# Mutating a minibinder against a *Rhodococcus* pyridoxamine 5'-phosphate oxidase family protein

The target was a pyridoxamine 5'-phosphate oxidase family protein from *Rhodococcus*.

Target sequence: MVKDNVRSLHSLLSCVETVMLTTIDDHYWLISRPMMLQIDTDLQSQGILHLFAPARSRAITHIAARAAVNVSFASLTRSVSLSGTADFTTDRATVERAWHDRLDPWFPHGAAQVALIEVTIDEARLWNSPDAVAETRWHVG

Starting minibinder: SKVKKETFKVIKEFFEENPDPSIDQIDKLFDDLMEKLKKYLSKELIDKLNKNMKPDFLIFFMMMQDSEDFKSEDLQLFAVKYIESQ

All structures were computer models, and the effects on binding were predicted from them rather than measured.

## D66L/D74T

The D66L/D74T variant was predicted to bind far worse than the starting design and was dropped. Binder Asp66, in helix 3, had formed a salt bridge with target Arg33 and hydrogen bonds to the backbone of Arg58 and Ala59, while binder Asp74, in helix 4, had hydrogen-bonded to target His109. Leucine's side chain can make no such bonds, a plausible cause, but the variant could not be placed reliably and the two mutations were tested together.

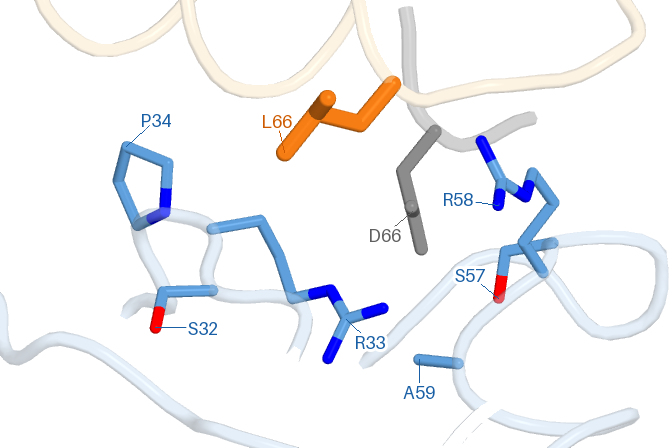
D66L, with the old side chain gray, the new one orange, and target residues including Arg33, Arg58 and Ala59 blue. Throughout, dashed lines are the polar contacts of just the one model drawn; only those that persist from model to model count as bonds in the text.

## F78M

F78M scored about level with the starting design and was not kept. In binder helix 4, Phe78 had rested against target Pro105 and Trp106. Methionine only grazed Pro105 and Pro108, while binder Phe60 gained contact with target Pro108, perhaps offsetting the looser fit.

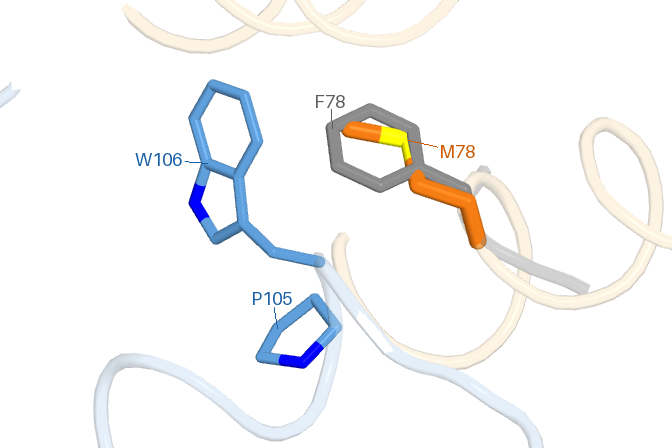
F78M beside target Pro105 and Trp106.

## F60L/D69Q

Together, F60L/D69Q were predicted to diminish binding greatly, and both were discarded. Binder Phe60, in helix 3, had lain against target Trp106, and binder loop residue Asp69 had formed a salt bridge with target Arg56. No dependable model of the new complex emerged, so the lost ring, the lost charge or both could have been responsible.

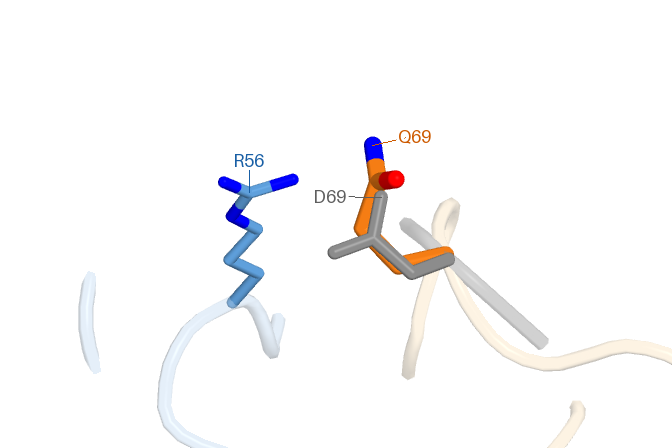
D69Q beside target Arg56.

## Q76E

Q76E left predicted binding essentially unchanged and was not adopted. Neither glutamine nor glutamate at this position in binder helix 4 made a consistent contact with the target, so the added charge apparently found no partner there.

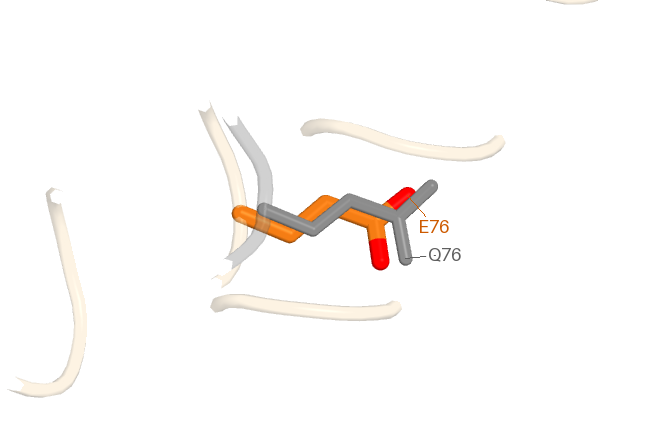
Q76E, with no target residue near enough to be drawn.

## M63L

The M63L variant was expected to be a weaker binder, so the starting design stood. In binder helix 3, Met63 had packed against target Phe107, whereas leucine met target Pro54 instead. Methionine's longer, flexible side chain may have been better able to reach the aromatic ring.

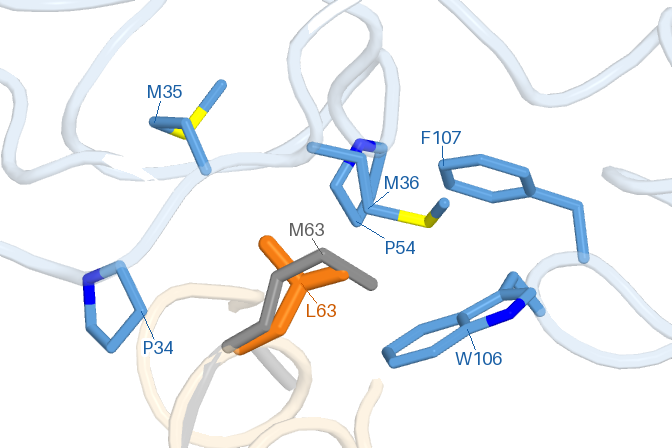
M63L among target residues including Pro34, Met36, Pro54 and Phe107.

## A79S

A79S made no appreciable difference to predicted binding and was set aside. Neither residue at this site in binder helix 4 steadily touched the target. A backbone hydrogen bond between binder Gln65 and target Arg58 disappeared, without evident cost.

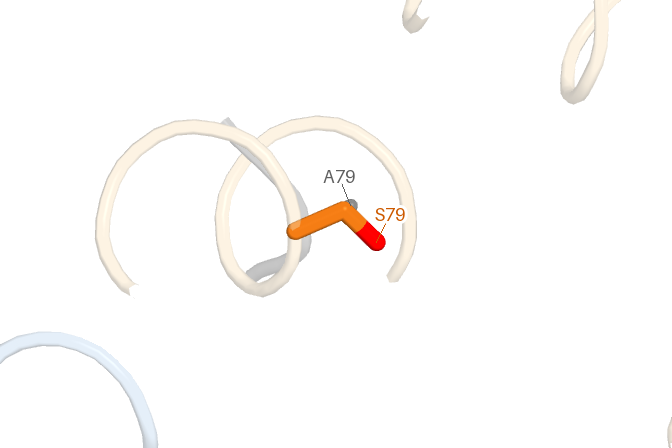
A79S, with no target residue close enough to show.

## D74T

On its own, D74T was predicted to boost binding, and this variant became the best design so far. Binder Thr74 preserved the hydrogen bond to target His109 and added packing against target Pro108, which binder Phe60 now also reached. Threonine offers a hydroxyl and a methyl group, a combination that seemed to suit adjacent histidine and proline residues. The result also pointed to D66L as the damaging part of D66L/D74T.

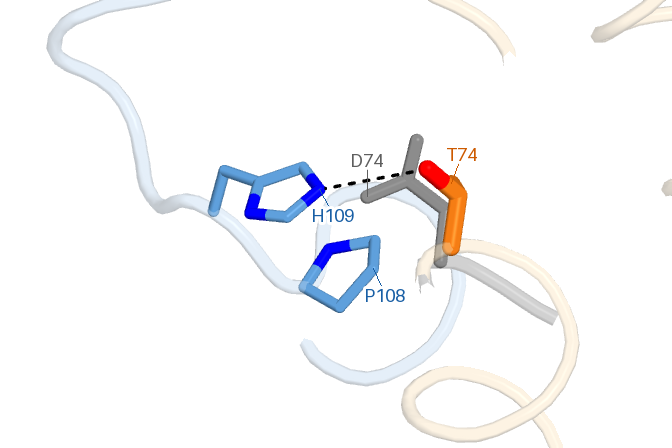
D74T beside target Pro108 and His109.

## F78R

F78R scored far below the best design so far and was rejected. Binder Phe78 had covered target Pro105 and Trp106, but with arginine the binding arrangement became uncertain. A charged group was probably poorly accommodated against those largely nonpolar rings.

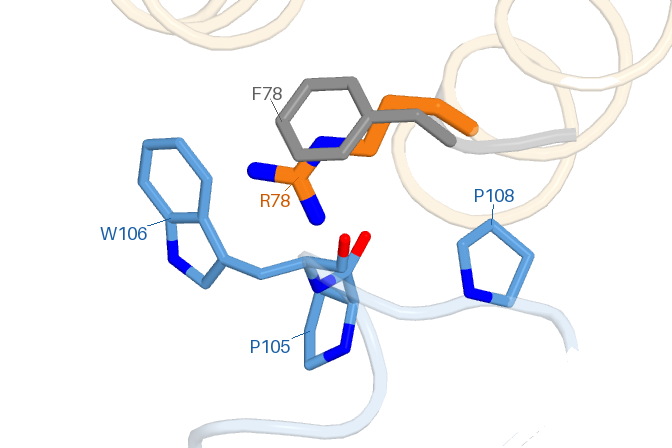
F78R with target Pro105, Trp106 and Pro108.

## Y82F

With Y82F, the design was predicted to bind worse, so tyrosine stayed. Both residues at this position in binder helix 4 only brushed target Pro105. Elsewhere, binder Asp66 gained contact with target Ser57, but binder Phe60 lost target Pro108 and binder Thr74 lost its hydrogen bond to target His109. Removing the hydroxyl may therefore have acted indirectly.

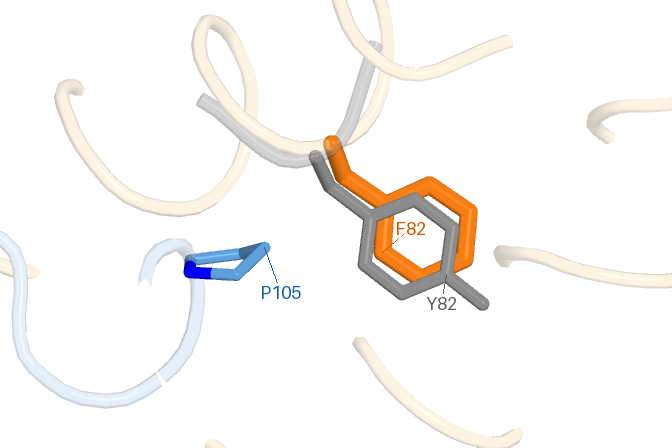
Y82F beside target Pro105.

## L77I

L77I was predicted to diminish binding and was not retained. Leucine and isoleucine at this site in binder helix 4 both sat against target Pro108, so the contacts did not explain the difference. Isoleucine branches nearer the backbone, which may have suited the helix less well.

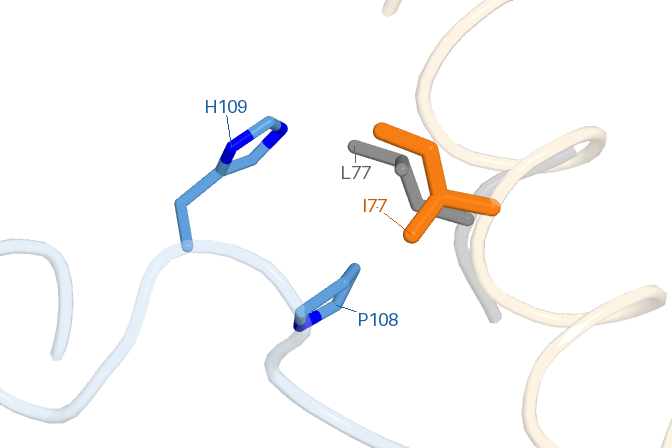
L77I near target Pro108 and His109.

## F78Y

The F78Y variant scored below the best design so far and was dropped. Binder Tyr78 met target Pro105 and Trp106, as phenylalanine had. Since methionine was tolerated, tyrosine was unfavorable and arginine much more so, the position seemed to prefer a nonpolar side chain, aromatic or not.

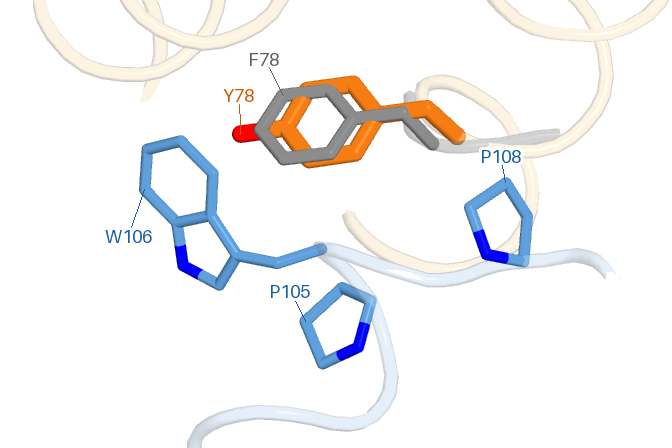
F78Y with target Pro105, Trp106 and Pro108.

## S85R

The S85R variant was expected to be a stronger binder, and the mutation joined D74T in the best design so far. Ser85, in binder helix 4, had made no lasting target contact. Arginine hydrogen-bonded to the backbone of target Asp101 and lay against Arg102 and Pro105. Its length apparently extended the interface to a surface that serine could not reach.

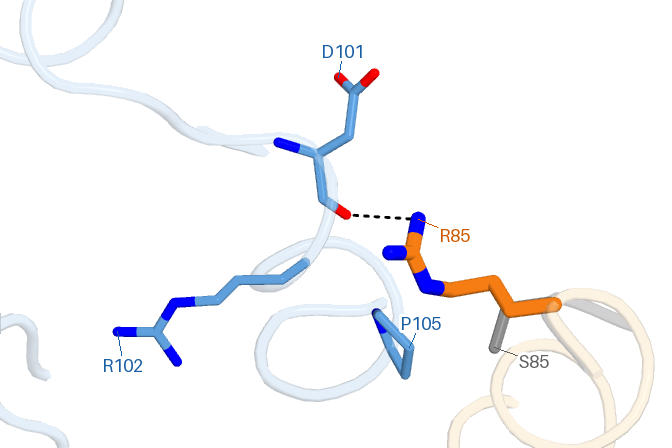
S85R with target Asp101, Arg102 and Pro105.

## M62E/Q65K

The M62E/Q65K variant was predicted to bind worse and was discarded. In binder helix 3, Glu62 kept methionine's contact with target Pro34, and Lys65 made a backbone hydrogen bond to target Arg58, which Gln65 had only skimmed in the best design so far. Binder Ile59 and Asp66 also gained contacts with target Pro34 and Ser57, respectively. These gains did not account for the decline, and neither mutation could be singled out.

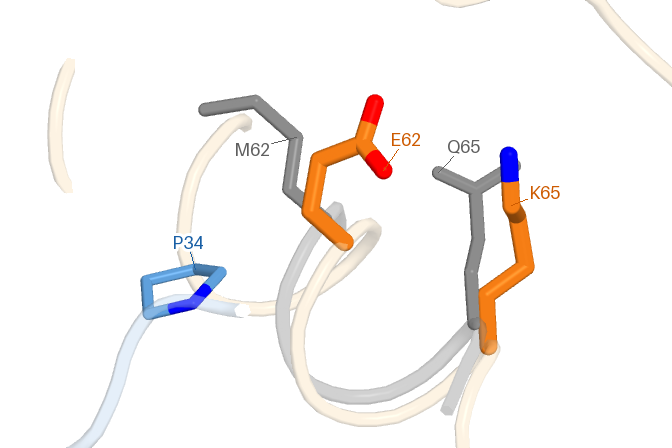
M62E/Q65K with target Pro34.

## D56L

D56L was predicted to diminish binding sharply, so aspartate remained. In binder helix 3, Asp56 had touched target Trp106 while lying near the similarly charged Glu17. Leucine removed that apparent repulsion and still met Trp106. Binder Lys81 gained a hydrogen bond to the backbone of target Pro108, while binder Phe60 lost contact with that proline. These shifts left so large a penalty unexplained.

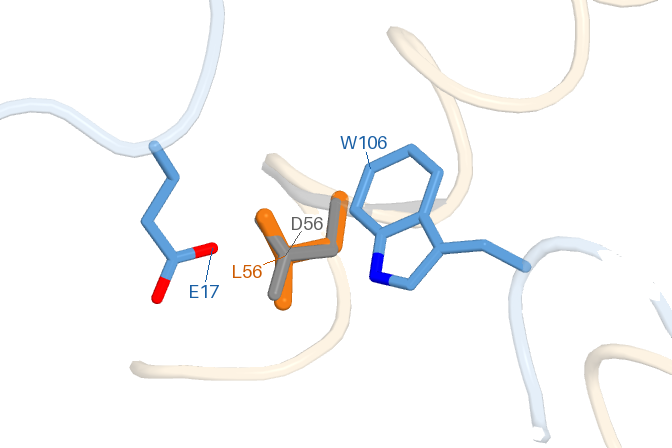
D56L near target Glu17 and Trp106.

## I59P/F60H

I59P/F60H scored on a par with the best design so far and was not carried forward. In binder helix 3, Pro59 met target Pro34 in place of isoleucine's partners, Thr18 and Trp106. Binder His60 stayed against target Trp106 and hydrogen-bonded to its backbone, but lost Pro108. Binder Asp66 gained target Ser57, while binder Thr74 lost target Pro108 and His109. Gains and losses may have canceled, despite proline's tendency to disturb helices.

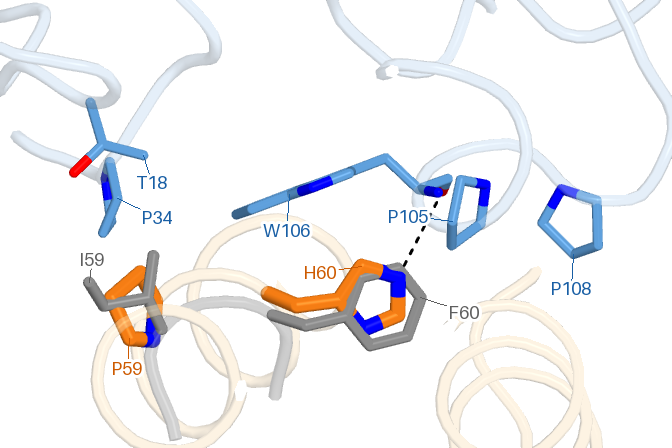
I59P/F60H with target residues including Thr18, Pro34, Trp106 and Pro108.

## M62E/A79S

The M62E/A79S variant was predicted to bind better and became the best design so far. Binder Glu62 rested on target Pro34 as methionine had, and binder Ser79, like alanine, had no regular target partner, so the contacts offered no explanation. A79S had been neutral in the starting design, hinting at a role for Glu62 or for the combination, but M62E was never tested alone.

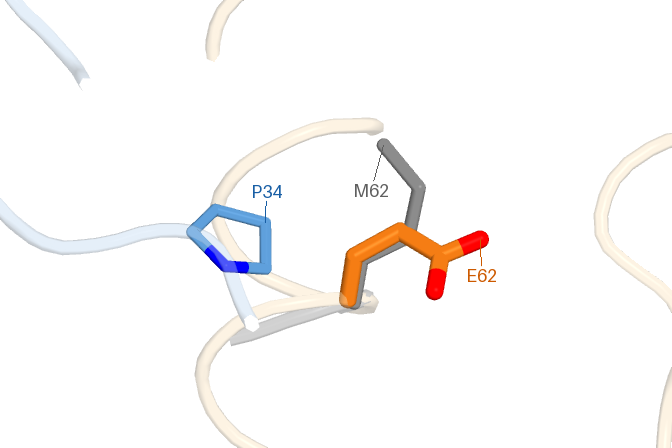
M62E beside target Pro34.

## Y82R

The Y82R variant was expected to be a much weaker binder and was rejected. Binder Tyr82 had made only glancing contact with target Pro105, yet arginine left the complex without a reliable arrangement. Taken with Y82F, this suggested that tyrosine helped support the binder's local structure.

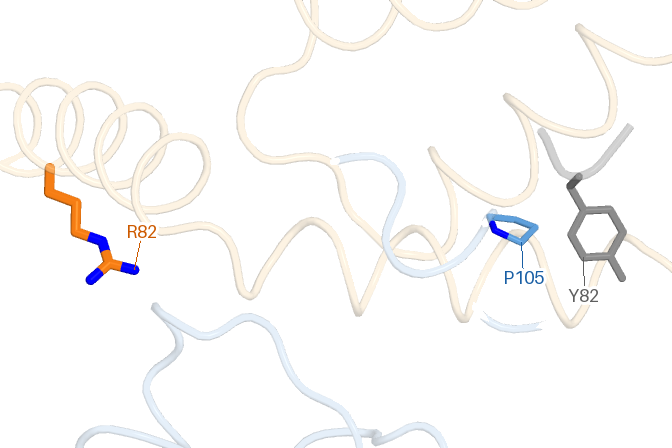
Y82R laid onto the earlier design's pose, beside target Pro105.

## The resulting design

The best design overall carried M62E/D74T/A79S/S85R. It was predicted to bind far better than the starting design, and its interface was modeled with confidence.

Final sequence: SKVKKETFKVIKEFFEENPDPSIDQIDKLFDDLMEKLKKYLSKELIDKLNKNMKPDFLIFFEMMQDSEDFKSETLQLFSVKYIERQ

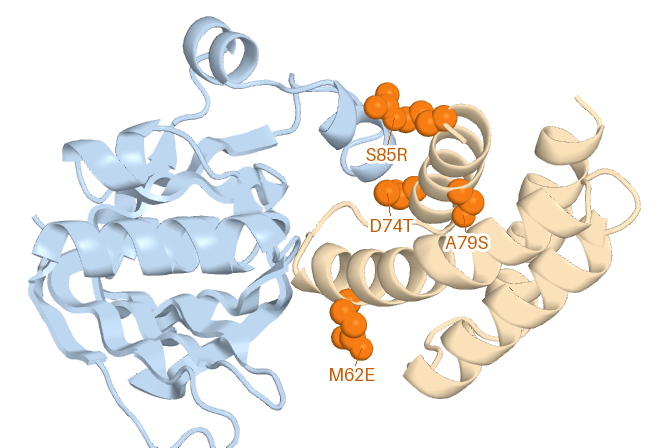
The final complex, with the target pale blue, the binder pale orange and the side chains that differ from the start as orange spheres.

## What this target wants from a binder

The predictions favor nonpolar packing around target Pro105, Trp106, Phe107 and Pro108, supplied by binder Ile59, Phe60, Met63, Met64, Leu77, Phe78 and the long side chain of Lys81. They prefer methionine at binder position 63, leucine at 77 and a nonpolar residue at 78, while positions 59 and 60 allow some variation.

They also favor acidic partners for the target's arginines: binder Asp66 for target Arg33 and the backbone of Arg58 and Ala59, and binder Glu68 and Asp69 for target Arg56. Predicted gains come from binder Thr74, which combines packing with a hydrogen bond, and binder Arg85, which reaches the backbone of target Asp101. Binder Glu62 and Ser79 are favored as a pair.

In the binder, the predictions argue against leucine at 56 or 63 and probably 66, isoleucine at 77, tyrosine or arginine at 78, phenylalanine or arginine at 82, and the pairs F60L/D69Q and M62E/Q65K. They favor keeping binder Asp56 and Tyr82, even though one sits near a like charge and the other hardly meets the target.